# Mutating a nanobody against an archaeal cytidyltransferase-like protein

The target, a cytidyltransferase-like domain-containing protein from a Thermoprotei archaeon: MEKRRYDKCILGGTFSLLHKGHKHLLLSAIKIAREIIIGITTEKYLEKHPKKHPVEPYDVRALNVAIFCLKNMEKNQKLTIVPIDDPWGPALELEDIDCIVVSEETFLGALHINRERRKRGLSLLDIIVVDLIPYHNSFPLSSSKLWSLE

The starting nanobody: QVQLVESGGGLAQAGGSLRLSCAASGRTDDIAVNAWFRQPPGKEREFVAAGKVGSDITYYADSVKGRFTISRDNAKNTVYLQMNSLKPEDTAVYYCAAFRPDSEANYEGFDYWGQGTQVTVSS

This is the structural model for those sequences.
């Protein structure tokens, strides 16, 4: 069955230093949705929610995500990338979306989004939870020397 | 081996239009993504537009969205950049670029680059 389960899915993140965990999240969304809407955090967002590591400019992060998606999407899919200053913005404004793709760490945010969407009279999103722990290569599992340096 | 050659640059007035062409030769079946970059005078090269070969999937820099359109003629192995509502800020050397299907380089740059074509927009 080559029919995708969802018409439109949204996901969001910072996507700094695009790693295997980010790629797995993106590929999971690409596999299930015809149209993929990706919110990428701006510098304004990051001033309010700083990261503990350096973060590339928005334009660099968005380009890297776009190129990865263009390489991996099929010809009948659609890509939309939007800047987000606010963690809830597009998910609370877009009426015509079917699902949100999250990790275990962001799952509670998706529940909050559905609560707010209900209050606004919008359809609720199916929440697709992707396990990123095996793809979080900040801590290589087979290298005890790297572990000792932390 | 892919060679990319840009053409169609020149002088335009603000509000005008230009269309750039990027002709590909060699093993052109080895291209998954086409892109345009530009280098304004005294600035670093910056992204303009990208498109998936054989598809309508595109991505544009915010500064050109709604004004520029990337397209492709598959029979001619030629990529176009239609540039409308030109501004003096669009003055740059424009580069055509391409990305192979197999490349791991998501953010390390494109596999193939043209030599560039100058676009100058006067006020």
């Amino acid at each position: 069955m080559e029919k995708r389960r969802y018409d439109k899915c949204i996901l969001g993140g910072t996507f700094s230093l695009l790693h295997k965990g980010h790629k797995h999240l993106l590929l999971s969304a690409i596999k299930i949705a015809r149209e993929i809407i990706i919110g990428i955090t701006t510098e304004k967002y990051l001033e309010k929610h700083p990261k503990k590591h350096p973060v590339e400019p928005y334009d660099v992060r968005a380009l890297n995500v776009a190129i990865f998606c263009l390489k991996n999407m099929e010809k009948n899919q659609k890509l939309t990338i939007v800047p987000i200053d606010d963690p809830w913005g597009p998910a609370l404004e877009l009426e015509d979306i079917d699902c949100i793709v999250v990790s275990e760490e962001t799952f509670l945010g998706a529940l909050h989004i559905n609560r707010e969407r209900r209050k606004r009279g919008l359809s609720l999103l199916d929440i697709i939870v992707v396990d990123l722990i095996p793809y979080h290569n900040s801590f290589p599992l087979s290298s005890s020397k790297l572990w000792s340096l932390e | 081996q892919v060679q990319l050659v840009e053409s169609g640059g020149g002088l335009a007035q603000a509000g005008g239009s230009l269309r750039l062409s990027c002709a590909a030769s060699g093993r052109t079946d080895d291209i998954a993504v086409n892109a345009w970059f530009r280098q304004p005078p005294g600035k670093e090269r910056e992204f303009v537009a990208a498109g998936k070969v054989g598809s309508d999937i595109t991505y544009y820099a915010d500064s050109v969205k709604g004004r520029f359109t990337i397209s492709r003629d598959n029979a001619k192995n030629t990529v176009y950049l239609q540039m409308n509502s030109l501004k003096p800020e669009d003055t740059a050397v424009y580069y055509c670029a391409a990305f192979r299907p197999d490349s791991e380089a998501n953010y390390e740059g494109f596999d193939y680059w043209g030599q560039g074509t100058q676009v100058t927009v006067s006020s």

The site centred on a helical stretch of the target, with hydrophobic Leu63, Ala66, Ile67 and Leu70 followed by Lys71. Beside it lay a loop including Met73, Lys75 and Gln77, and the strand residues Leu79 and Ile81. Numbering is sequential along each chain, not by an antibody scheme.

Every structure and outcome here is a model's prediction, untested in the laboratory. Each variant was built on, and compared with, the best design so far: the incumbent.

## 1. Positions 55 and 107

The first variant put tryptophan in place of Ser55, which touched the target's Lys75, and aspartate in place of Tyr107, which lay against the target's Leu18 and Asn64.

The pair was predicted to be severely damaging, and no reliable pose emerged. Added bulk in CDR2 or a lost ring in CDR3 could have been responsible.

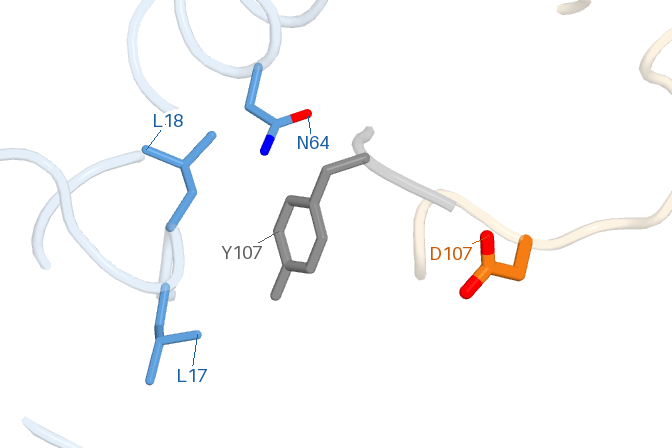
Aspartate at 107 overlaid on the incumbent's pose near Leu17, Leu18 and Asn64, with the old side chain gray, the new orange and target residues blue. These views use one predicted model apiece and draw its polar contacts as dashes; only those that persist from model to model count as bonds in the text.

## 2. Positions 55 and 57

Glutamine went in place of Ser55, beside the target's Lys75, and valine in place of Ile57, which nestled against the target's Leu70, Met73 and Gln77.

This was a far poorer predicted binder, with no dependable placement. Valine may have been too short to fill isoleucine's niche, or glutamine too large for its spot.

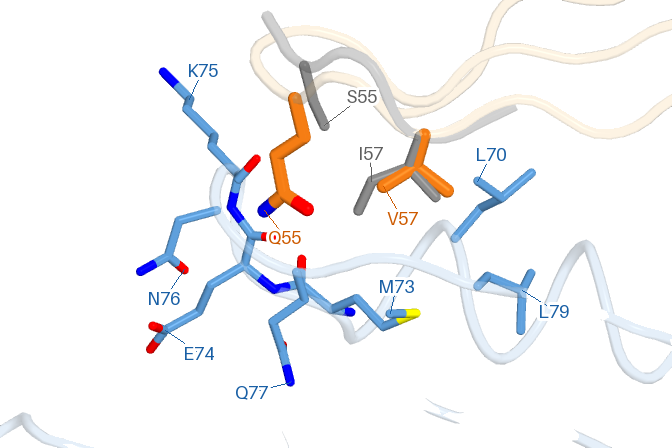
Gln55 and Val57 overlaid on the incumbent's pose near the target's Leu70, Met73, Lys75 and Gln77.

## 3. Positions 55 and 101

Next came glycine in place of Ser55, again by the target's Lys75, and alanine in place of CDR3's Pro101, which grazed the target's Lys71.

The mutations were predicted to boost binding, and both were carried forward. Gly55 only brushed Lys75, while Ala101 made a backbone hydrogen bond to Lys71. The nanobody's Tyr107 traded packing against the target's Asn64 for a backbone hydrogen bond. Both mutations allow more backbone freedom, which perhaps let the loops settle.

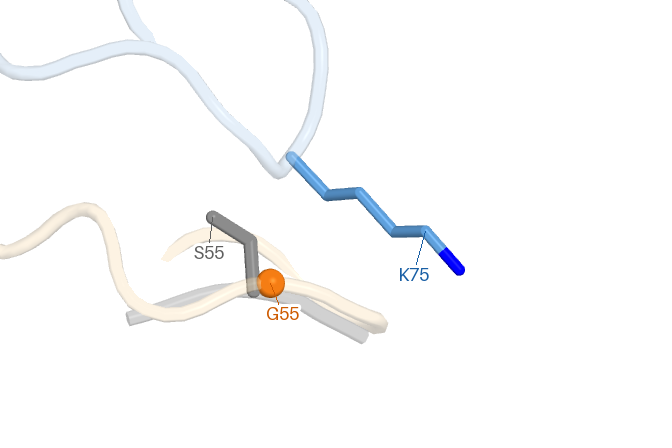
Glycine in place of Ser55, beside the target's Lys75.

## 4. Positions 59 and 99

This variant had valine in place of Tyr59, which covered the target's Leu63, Ala66 and Ile81, and arginine in place of Phe99, which leaned on the target's Ile67 and Lys71.

It ranked much worse, and its pose was uncertain. Valine probably left hydrophobic surface uncovered, and arginine may have repelled Lys71.

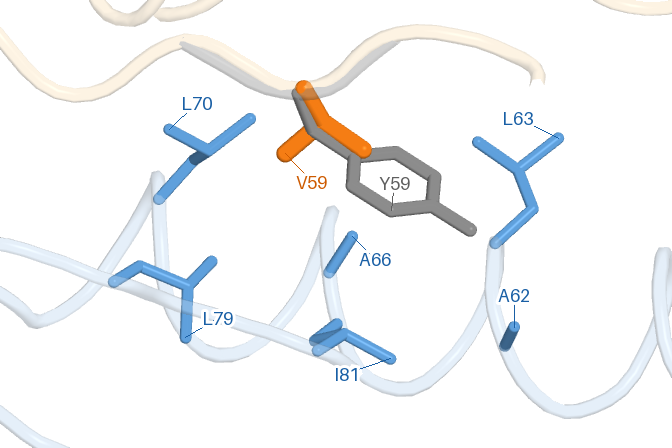
Val59 overlaid on the incumbent's pose near the target's Leu63, Ala66 and Ile81.

## 5. Positions 50 and 110

Aspartate was tried in place of Ala50, which just reached the target's Leu70, with tyrosine in place of Phe110, which rested on the target's Ile67.

The combination was predicted to be strongly deleterious, leaving no credible complex. Both mutations brought polar groups to a greasy surface, where shedding water would probably be costly, especially for charged aspartate.

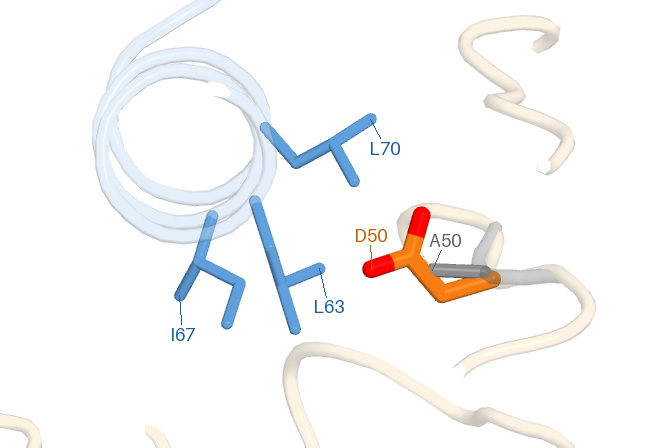
Asp50 overlaid on the incumbent's pose near the target's Leu63, Ile67 and Leu70.

## 6. Positions 57 and 59

Here glutamate stood in place of Ile57 and valine in place of Tyr59. The original CDR2 pair spanned the target's Leu70, Met73 and Gln77, and its Leu63, Ala66 and Ile81, respectively.

Predicted binding diminished sharply, and the nanobody could not be placed reliably. A charge and a short side chain were probably poor substitutes for that broad hydrophobic cover.

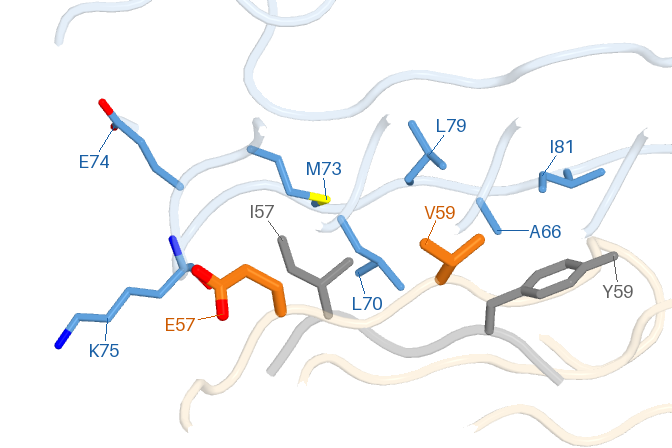
Glu57 and Val59 with the target's Ala66, Leu70, Met73 and Ile81.

## 7. Positions 59 and 99

Glutamine in place of Tyr59 changed the residue over the target's Leu63, Ala66 and Ile81. Tryptophan in place of Phe99 changed the one against the target's Ile67 and Lys71.

The variant ranked far worse, with no convincing pose. Glutamine lacks tyrosine's flat packing face, and tryptophan may have crowded the helix.

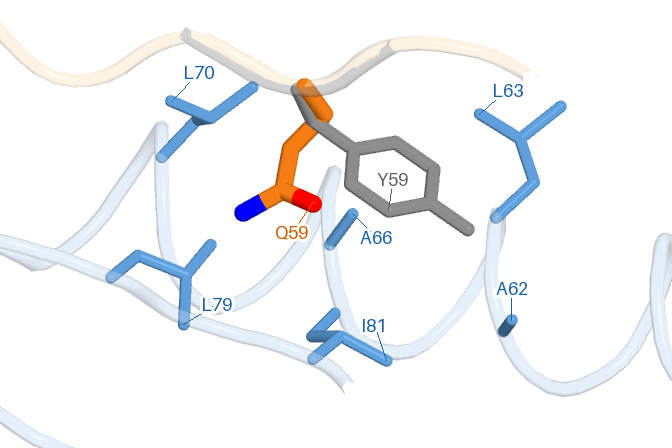
Gln59 overlaid on the incumbent's pose near the target's Leu63, Ala66 and Ile81.

## 8. Positions 57 and 59

Glycine went in place of Ile57, a neighbour of the target's Leu70, Met73 and Gln77, and leucine in place of Tyr59, a neighbour of its Leu63, Ala66 and Ile81.

A much poorer predicted binder resulted, its position unresolved. Leucine kept position 59 hydrophobic, but a smaller side chain there and none at 57 probably left gaps.

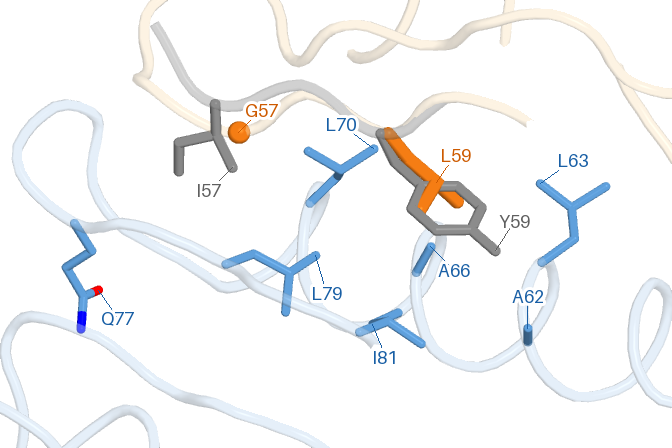
Gly57 and Leu59 overlaid on the incumbent's pose near the target's Leu63, Ala66, Leu70 and Ile81.

## 9. Positions 58 and 106

This variant carried isoleucine in place of Thr58, which skimmed the target's Leu70 and Leu79, and glutamine in place of Asn106, which skimmed its Asn64 and Ile67.

The mutations were predicted to be highly damaging. Ile58 made no consistent contact, and Gln106 only grazed the target's Leu18, Lys23 and Asn64. The nanobody's Ile57 gained packing on the target's Leu79, but its Lys52 and Ala101 lost hydrogen bonds to Lys71, and its Asp62 approached the target's like-charged Asp59. Small peripheral changes may have shifted the whole fit.

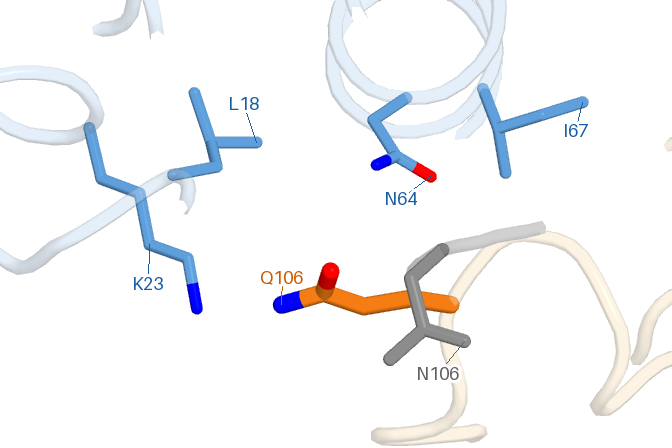
Gln106 near the target's Leu18, Lys23, Asn64 and Ile67.

## 10. Positions 54 and 59

Aspartate was put in place of Gly54, which lightly touched the target's Lys75, and phenylalanine in place of Tyr59, over the target's Leu63, Ala66 and Ile81.

This variant ranked much worse. Phe59 kept those contacts and added the target's Ala62, while Asp54 still only brushed Lys75. The nanobody's Lys52 lost a hydrogen bond to the backbone of the target's Lys71. Replacing glycine may have strained CDR2, but the contacts hardly explain so large a drop.

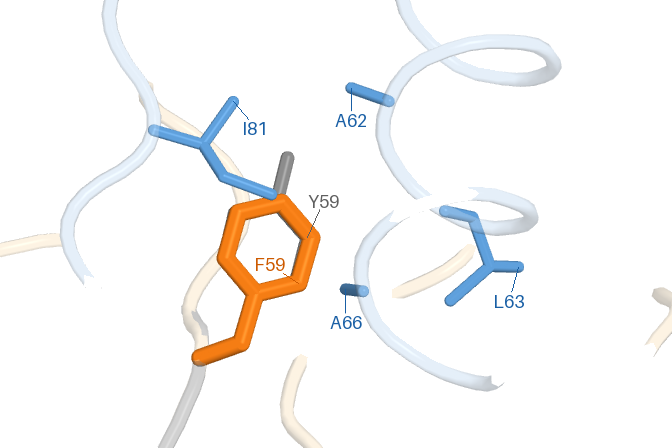
Phe59 with the target's Ala62, Leu63, Ala66 and Ile81.

## 11. Positions 54 and 107

Tyrosine went in place of Gly54, near the target's Lys75, and leucine in place of Tyr107, which lay on the target's Leu63 and made a backbone hydrogen bond with its Asn64.

The pair was predicted to diminish binding greatly, and no trustworthy pose remained. CDR2 may have needed glycine's flexibility, or leucine may have lacked tyrosine's reach.

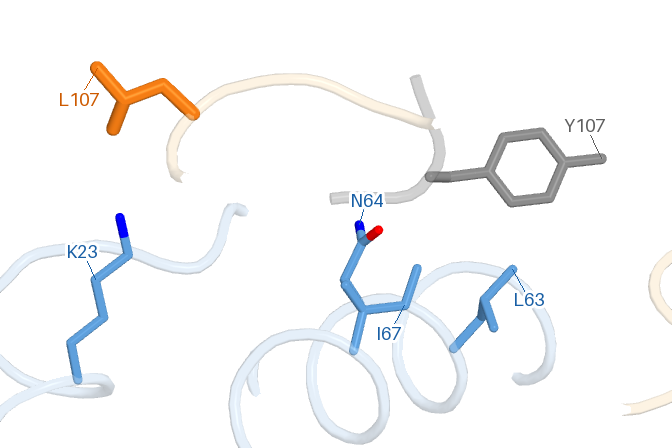
Leu107 overlaid on the incumbent's pose near the target's Lys23, Leu63, Asn64 and Ile67.

## 12. Positions 59 and 110

Phenylalanine in place of Tyr59, over the target's Leu63, Ala66 and Ile81, was paired with methionine in place of Phe110, against the target's Ile67.

The prediction was strongly deleterious. Phe59 held Ala66 and Ile81 but not Leu63, and Met110 found no stable contact. Lost packing is a plausible cause. Both Phe59 variants fared badly, so tyrosine's hydroxyl might also matter, although neither isolated it.

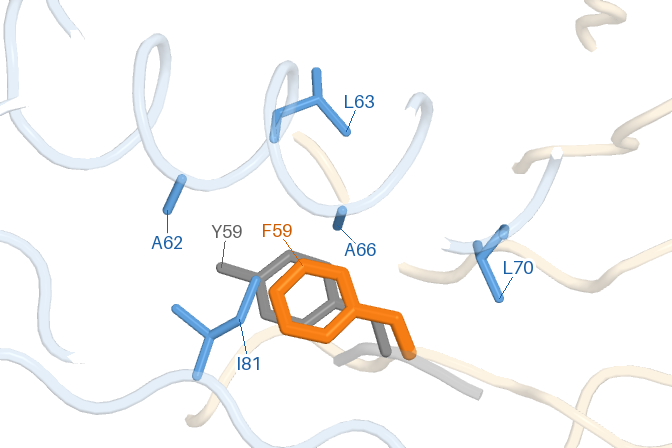
Phe59 near the target's Leu63, Ala66, Leu70 and Ile81.

## 13. Positions 33 and 99

Leucine went in place of both CDR1's Val33, which touched the target's Leu70, and Phe99, which touched its Ile67 and Lys71.

The mutations were predicted to be neutral, so the incumbent stayed. Leu33 reached Ile67, Leu70 and Lys71, Leu99 kept only Lys71, and the nanobody's Lys52 stopped packing against Leu70. Gains and losses apparently balanced.

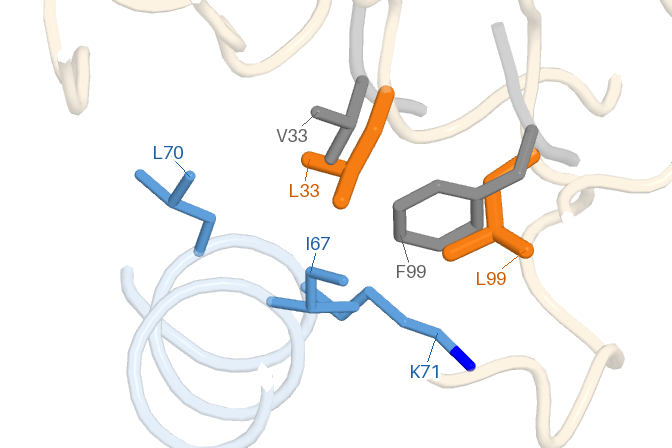
Leu33 and Leu99 with the target's Ile67, Leu70 and Lys71.

## 14. Positions 50 and 99

This variant placed methionine in place of Ala50, which grazed the target's Leu70, and asparagine in place of Phe99, against the target's Ile67 and Lys71.

The combination was predicted to be advantageous and became the incumbent. Met50 stretched across the target's Leu63, Ala66, Ile67 and Leu70, while Asn99 hydrogen-bonded to Lys71. That lysine lost hydrogen bonds with the nanobody's Lys52 and Ala101, but gained one with Arg100's backbone and packing from Ala32. The nanobody's Tyr107 also reached the target's Asp59.

Flexible methionine probably filled a hydrophobic gap while asparagine suited the lysine's polar end, though their contributions could not be separated.

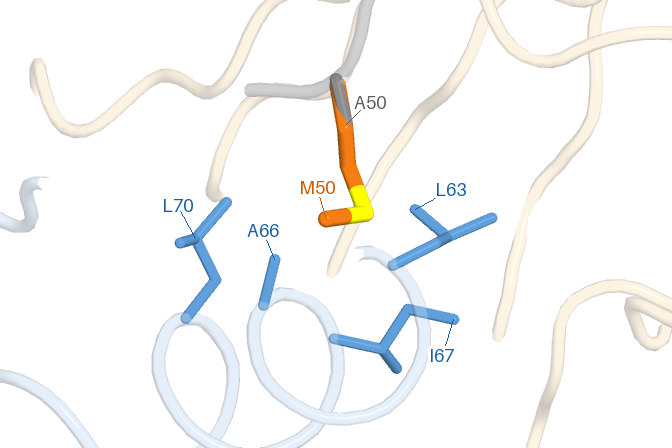
Met50 with the target's Leu63, Ala66, Ile67 and Leu70.

## 15. Positions 52 and 107

Leucine went in place of Lys52, which lay on the target's Leu70 and hydrogen-bonded to the backbones of Leu70 and Met73. Arginine went in place of Tyr107, which contacted the target's Asp59, Val60, Leu63 and Asn64.

The result was a far poorer predicted binder with no reliable pose. Leucine's side chain cannot donate hydrogen bonds, and arginine probably could not replace the ring's packing, even with Asp59 nearby.

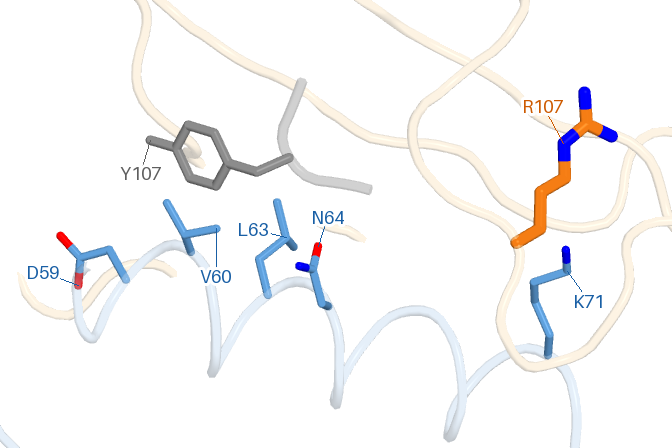
Arg107 overlaid on the incumbent's pose near the target's Asp59, Val60, Leu63 and Asn64.

## What this target wants

The best design was variant 14, carrying Met50, Gly55, Asn99 and Ala101. It ranked far better than the start, with a confidently predicted interface.

Its sequence: QVQLVESGGGLAQAGGSLRLSCAASGRTDDIAVNAWFRQPPGKEREFVAMGKVGGDITYYADSVKGRFTISRDNAKNTVYLQMNSLKPEDTAVYYCAANRADSEANYEGFDYWGQGTQVTVSS

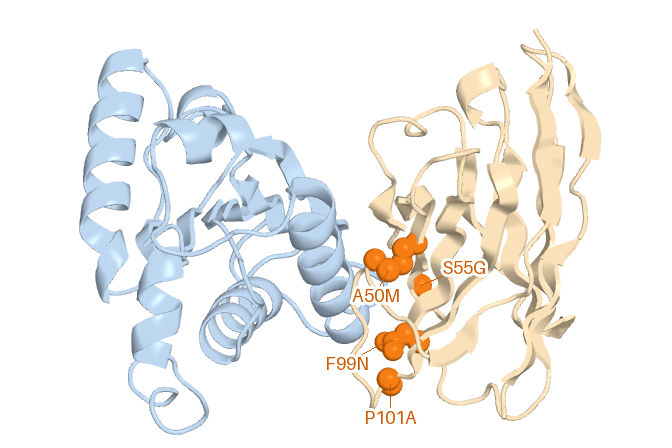
The final complex, with the target pale blue, the nanobody pale orange and the changed side chains as orange spheres.

The predictions favor hydrophobic cover over the target's Leu63, Ala66, Ile67 and Leu70. The nanobody supplied it with Met50 in the middle, surrounded by Val33, Ile57, Tyr59, Tyr107, Phe110 and the framework's Phe37 and Phe47.

At the edges, they favor polar partners: the nanobody's Lys52 for the target backbone at Leu70 and Met73, Asn99 and the CDR3 backbone for Lys71, and Glu104 for a salt bridge with Lys23. Small residues at nanobody positions 54, 55 and 101 appear to suit the loops.

The predictions argue against charge on the hydrophobic patch, bulk at 54 or 55, and replacing Ile57, Tyr59, Tyr107 or Phe110, even conservatively. Because mutations always came in pairs, each single-position preference remains an inference.